Client: The target is a DUF3800 domain-containing protein from Candidatus Zambryskibacteria.

Target sequence: MICIDESGDSGDKGGRYFVIAAVESSNPKRLKNLVKHFCAQKKIKEIKGSLLEVPERQALLNSLNYADDYQVSYLILDKKHFQRKDILGQNVLFNYLASFVCEDIFRRATSEITLCFDNRTVRTTSKYSLPDYLKAKSIEWNVVHNINVHFPESHDHTGIQITDLIANTIYRSYKYNQPHFYKQISILKSIKFPYQQFGK

Starting nanobody: QVQLAETGGGLVQPGGARTLSCAASESSLDYDLMGWYRQAPGKPRELVAEIFIYGLTRYGDSLKGRFTISRDNAANTVNLQMNNLAPEDTALYYCNALAASGDSYRNYWGQGTQVTVSS

Computed backbone of the complex, before any changes:
């Protein structure tokens, strides 16, 4: 399972940071059961990372970390020194940034690659198709496996709900200086963008 | 059909400098990314540098600080300034372009230009 979601606003108006996070799991059935159990216990329809109380976030992260069967790769955009504010929120920029998160995932693949992006995350304009962009980048990276891209609704996809939790946890670490939960995430790769201007 | 015309390869002394240049032949496409990859004998092709249509840059992990990429969008040209060259920079350097046409993307490669660093 490979699920990708964002946290923060990619546009000029939404604060300093924007996060794209990918969750890889070798045991998506465990994650499905974890989400369904938590939602039943809390009497909610789905997990929303932005709506979690501190004890709930801790409980979910404890349950997630019960097994060593997931890894996270993410990119964080620092918009403060981003000189081209006119392109913030554009699909072409999103495709570019998303490809950074996907590169290592694609290079490590041993079989067909299936990506699930949260449908709300990706703009639906047709000018710069994300699936075709990622396929073209895979050729650039000498990836020989087929690439399939899906855009499920979060209420229908428990993997996207886990990825939403992860993306929000990373976002909060940067926005609110809350590294405690961030340090509990199994992070494989972090990309701080723009490379030379990040954090300054 | 897009052709990428590479120039600037050749023999250079250690500590020397070189500028690689690449021009794309088709002016009707949006070249979202242009950049340079390199391949040394017996090694996989690796990213040297790439530059986004809006000027954002990315460099290979081992190459930061010595190489500078720039592009001229009006001429569809990408340049790689390489400074303080060392024997480990000896490789075949490929121009690469990711071009958009409507909802489609296509990846284009140059034939490569050799850079050889020796005393």

Consultant: All structures and binding effects here are computed predictions, not experimental measurements.

Client: What does the binder mutation Y105F, in CDR3, do?

Consultant: It is predicted to impair binding severely. Y105 rests against target D132 and Y133, and its backbone hydrogen-bonds to D132. With phenylalanine, no reliable binding pose emerges. Only the hydroxyl is removed, which suggests it matters, although these contacts don't show why.

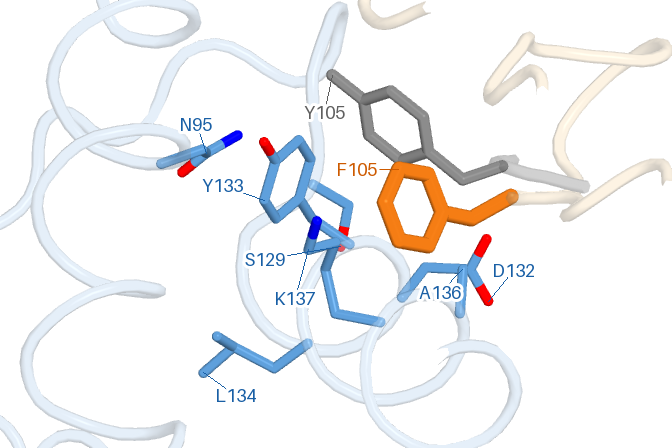
Y105F overlaid on the earlier pose, with the old side chain gray, the new one orange, and target residues including D132 and Y133 blue. These views use one predicted model apiece and draw its polar contacts as dashes; the text follows the consensus of the predictions, so the two can differ.

Client: And proline there, Y105P?

Consultant: The predicted effect is strongly negative, and the binder cannot be placed with confidence. Proline removes the aromatic ring and constrains the backbone, so both the packing and the hydrogen bond may suffer. The starting design remains the running best.

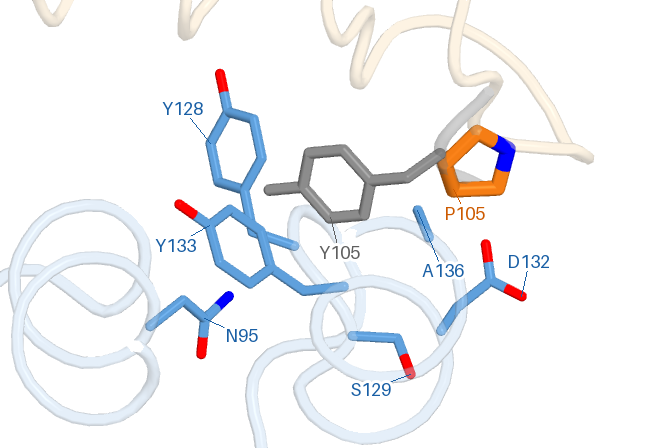
Y105P overlaid on the earlier pose, near target D132 and Y133.

Client: What about F52M, in CDR2?

Consultant: It is predicted to boost binding greatly. F52 lies against target V92, L93 and Y96. Methionine keeps V92 and Y96, while binder Y54 gains contact with target V92. A flexible hydrophobic chain may fit this helical surface better than a rigid ring, letting its neighbour settle in. This candidate becomes the running best.

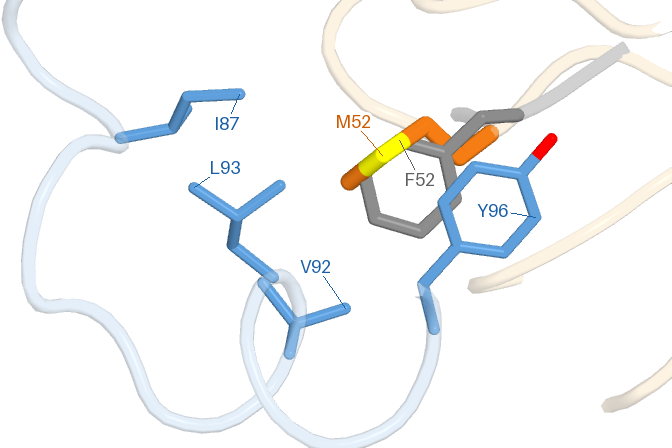
F52M beside target V92, L93 and Y96.

Client: With M52 in place, how does nearby Y54F fare?

Consultant: It is less likely to bind, by the model. Phenylalanine preserves the backbone hydrogen bond to target R84 and the packing against I87 and V92, and adds packing against R84. However, binder M52 loses target V92. That loss or the missing hydroxyl could be responsible, and Y54 stays.

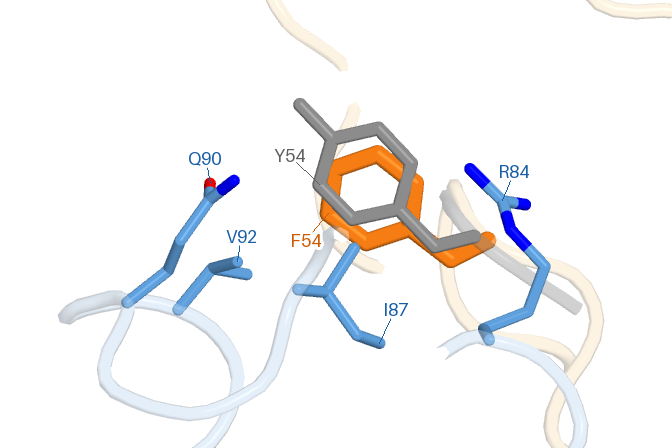
Y54F with target R84, I87 and V92.

Client: What happens with Y105I?

Consultant: This mutation is predicted to be very harmful. In the running best, Y105 contacts target S129, D132 and Y133, whereas isoleucine yields no dependable pose. Hydrophobicity alone seems insufficient here.

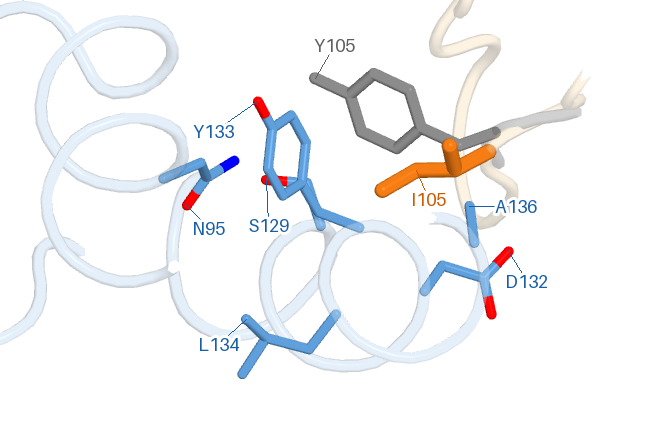
Y105I superimposed on the earlier pose, near target S129, D132 and Y133.

Client: And L56K, in CDR2?

Consultant: It is predicted to diminish binding sharply. L56 nestles among target F82, Y96 and F193, and the lysine candidate has no trustworthy pose. Burying a charge among those aromatic rings is probably costly, so leucine stays.

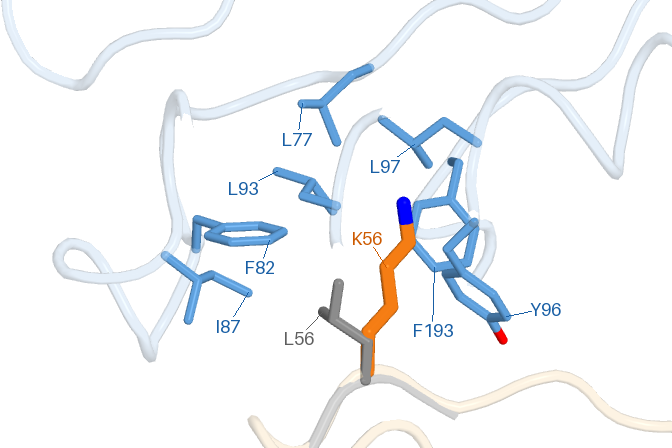
L56K overlaid on the earlier pose, among target F82, Y96 and F193.

Client: How about L33F/I53W/Y105K, one mutation in each CDR?

Consultant: The predicted effect is heavily negative. Beforehand, L33 contacts target Y96 and K137, I53 grazes target V92, and Y105 lies along target S129, D132 and Y133. Afterward, the binder's placement is uncertain. Losing Y105 could be enough, but the two bulkier side chains may also contribute.

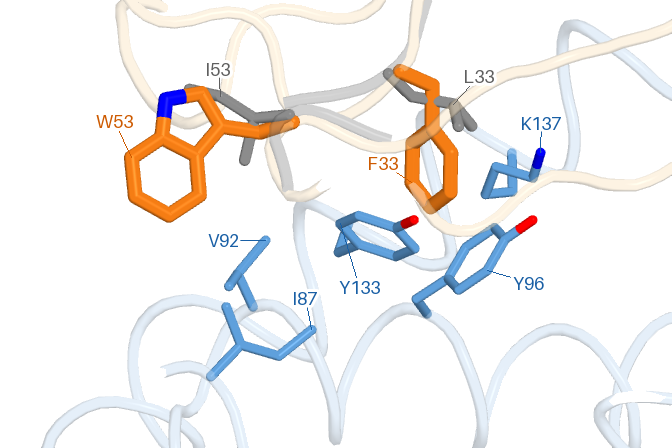
L33F and I53W overlaid on the earlier pose, near target V92, Y96 and K137.

Client: What does L98H do in CDR3?

Consultant: By the model, this candidate is far less likely to bind. L98 sits against target Y133 and K137; histidine instead touches and hydrogen-bonds to target E140. Binder L33 also loses target K137, and binder N107 loses its bond to the target A136 backbone. New CDR1 contacts with target K127 and Y128 apparently cannot compensate, which suggests that leucine's nonpolar packing is worth more than the added polar bonds.

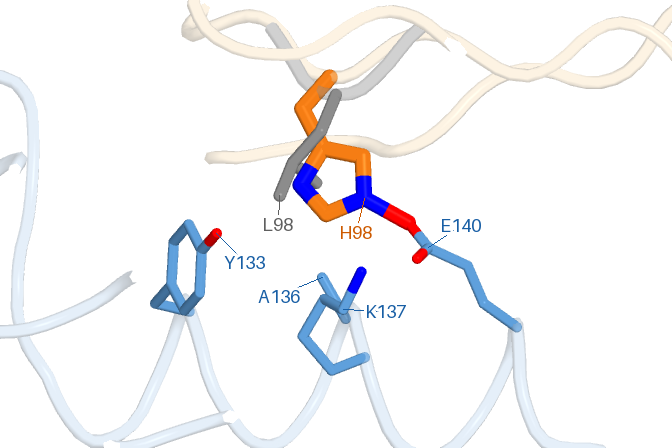
L98H with target Y133, K137 and E140.

Client: And L33E/M52N/N107H, across the three CDRs?

Consultant: Together they are predicted to improve binding. E33 trades leucine's packing against target Y96 and K137 for a salt bridge to K137 and a hydrogen bond and packing with Y133, though it lies near the like-charged E140. N52 only brushes target Y96. H107 keeps the bond to the target A136 backbone, loses the one to E140, and touches I139.

Elsewhere, binder T57 and R58 gain hydrogen bonds to target Y96 and S99, respectively. The new polar contacts may outweigh the lost packing, but no mutation can be credited alone. All three enter the running best.

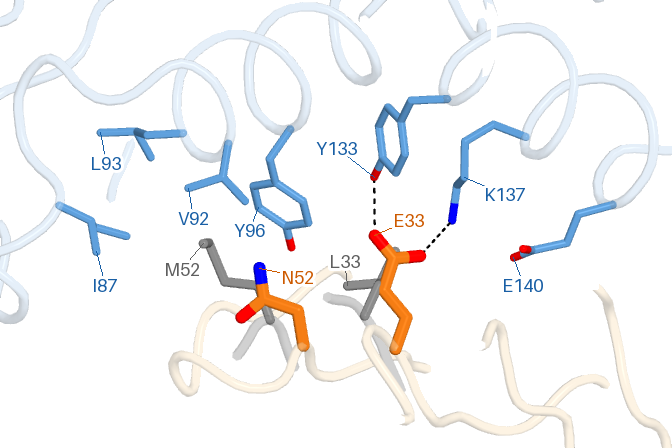
L33E and M52N with target Y96, Y133, K137 and E140.

Client: What comes of D30Y/R58F/Y105W?

Consultant: The combination is predicted to be highly harmful, with no credible pose. D30, in CDR1, scarcely reaches target K127. But R58, in CDR2, bonds to target S99, leans on F100 and forms a salt bridge with E103, which phenylalanine cannot do. Y105 is also well embedded around target D132 and Y133, so the blame can't be apportioned.

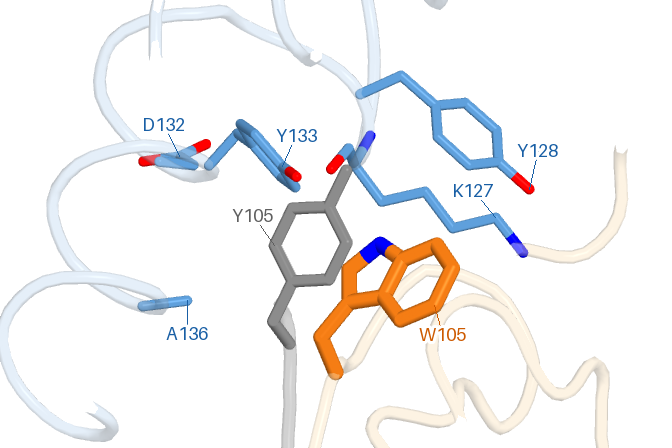
Y105W superimposed on the earlier pose, near target K127, D132 and Y133.

Client: What if position 107 reverts, with H107N?

Consultant: That is predicted to be helpful, and it gives a new running best. Asparagine retains the bond to the target A136 backbone and sheds histidine's packing against I139 and E140, while binder N96 regains target E140. The smaller side chain may leave its neighbour more room. This also suggests the earlier gain came from L33E, M52N or both.

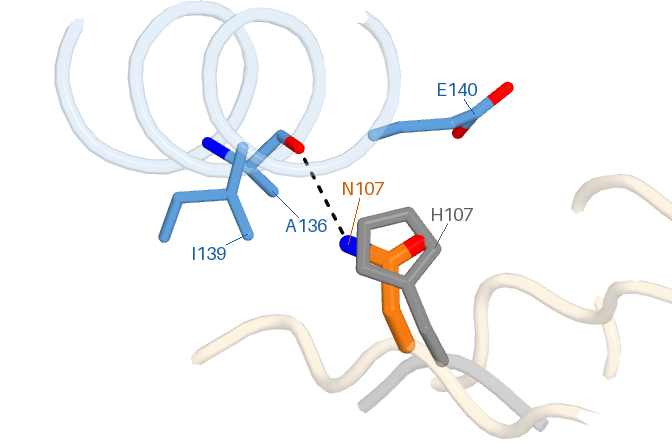
H107N beside target A136, I139 and E140.

Client: How does Y105N compare?

Consultant: It is predicted to impair binding greatly. Tyrosine contacts target Y128, D132, Y133 and A136, while asparagine finds no lasting partner. The binder shifts, and its Y54 and T57 lose their backbone hydrogen bonds to target R84 and Y96. Y105 may therefore help position the whole interface, including CDR2.

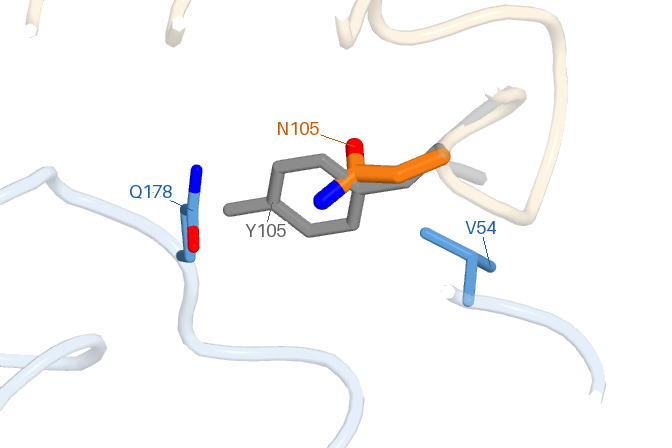
Y105N, with the old binder overlaid on the new pose and target V54 and Q178 drawn.

Client: And E50H/Y54D/Y105M?

Consultant: This candidate is much less likely to bind, by the model, and its pose is unresolved. It removes the CDR2 acid E50, which pairs with target K137, the Y54 ring that covers target R84, I87 and V92, and the Y105 ring. Any of these losses might contribute.

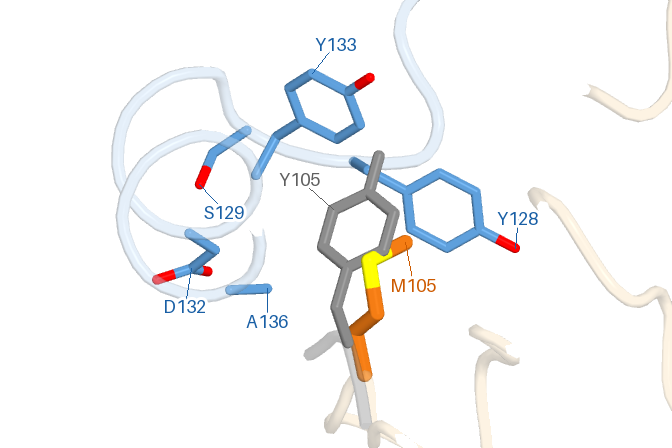
Y105M overlaid on the earlier pose, near target Y128, D132 and Y133.

Client: What about D30F/Y105W/N107I?

Consultant: The predicted effect is negative, and large. F30 exchanges a salt bridge with target K127 for contact with L88. W105 still meets target D132 and Y133 and bonds to the S129 backbone, but loses Y128 and A136. I107 replaces the hydrogen bond to target A136 with packing. The pose moves, and binder Y54 and T57 lose their backbone bonds. Added hydrophobic bulk seems a poor substitute for the earlier fit, so the running best stands.

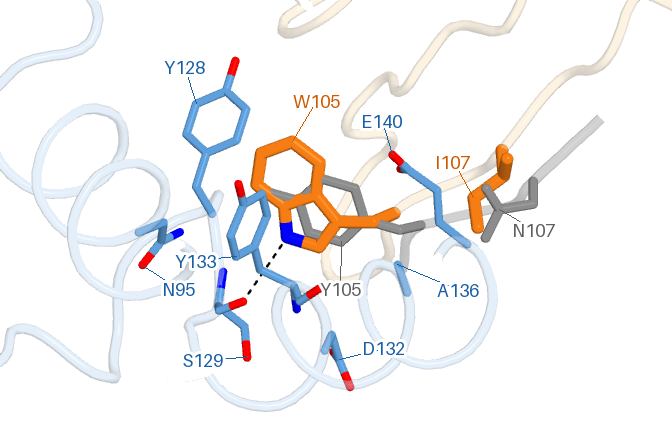
Y105W and N107I with target S129, D132, Y133, A136 and E140.

Client: How does D30Y/D32Y/R58S turn out?

Consultant: It is predicted to diminish binding substantially, leaving no convincing pose. Binder D30 and R58 can no longer form salt bridges to target K127 and E103, and a large ring replaces binder D32 beside target Y128. Serine is probably too short to do arginine's job, though its effect isn't isolated.

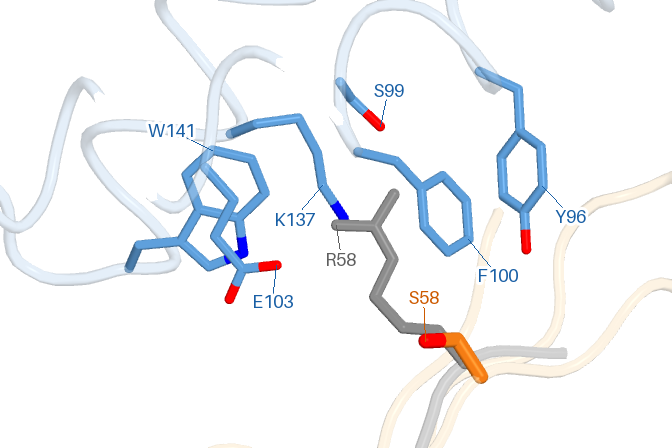
R58S overlaid on the earlier pose, near target S99, F100 and E103.

Client: And E33V/E50D/N52M?

Consultant: This set is predicted to boost binding, and it becomes the running best. E33 and E50 both pair with target K137 but also sit near the negative E140. V33 and D50 instead pack against target Y96, with D50 hydrogen-bonding to it. Where N52 hardly made contact, M52 spans target V92, L93 and Y96. Better packing and less repulsion plausibly outweigh the lost salt bridges, although the individual contributions are unknown.

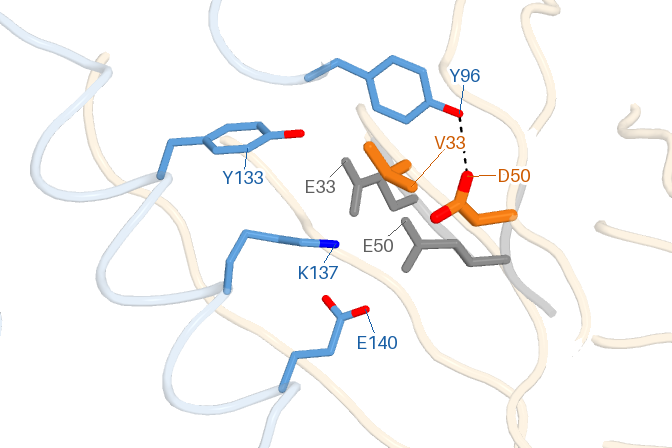
E33V and E50D with target Y96, Y133, K137 and E140.

Client: What does Y54W/L56I/L98M do?

Consultant: It is predicted to be very harmful. Y54 fits against target I87, Q90 and V92, L56 against target F82, I87 and F193, and L98 against target Y133 and K137. The replacements are chemically similar, yet no reliable pose results, suggesting that shape matters at one or more of these sites.

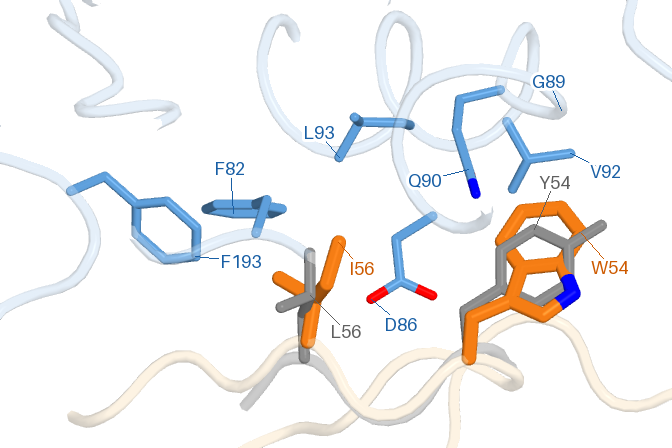
L56I and Y54W with target F82, Q90, V92 and F193.

Client: Which design is best overall?

Consultant: The one produced by E33V/E50D/N52M, which differs from the start by L33V/E50D/F52M. By the model, it is far more likely to bind than the starting nanobody, and its interface is predicted with confidence.

Final sequence: QVQLAETGGGLVQPGGARTLSCAASESSLDYDVMGWYRQAPGKPRELVADIMIYGLTRYGDSLKGRFTISRDNAANTVNLQMNNLAPEDTALYYCNALAASGDSYRNYWGQGTQVTVSS

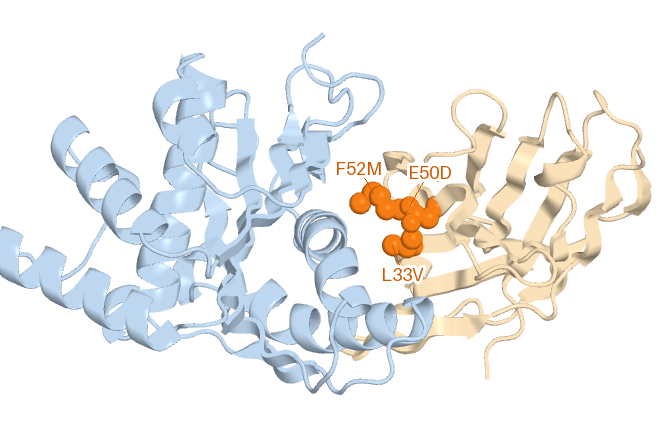
The whole final complex, with the target pale blue, the binder pale orange, and side chains that differ from the start as orange spheres.

Client: So what does this target want from a binder?

Consultant: The predictions favor covering the target helix around V92 and Y96. Flexible methionine is preferred to phenylalanine at binder position 52, and does well alongside a small hydrophobic V33 and a short, hydrogen-bonding D50, though those two are supported only as part of a set. Nearby, binder Y54 and L56 supply aromatic and aliphatic packing, and R58 offers a positive charge to target E103.

In CDR3, the predictions favor leucine at 98 against target Y133 and K137, tyrosine at 105 against target D132 and Y133, and asparagine over histidine at 107. Binder framework residues Y37, R45 and W109 gather around target E140, but alternatives there are untested.

They argue against lysine at 56, histidine at 98, removing the Y54 hydroxyl and, most consistently, replacing Y105, even with phenylalanine.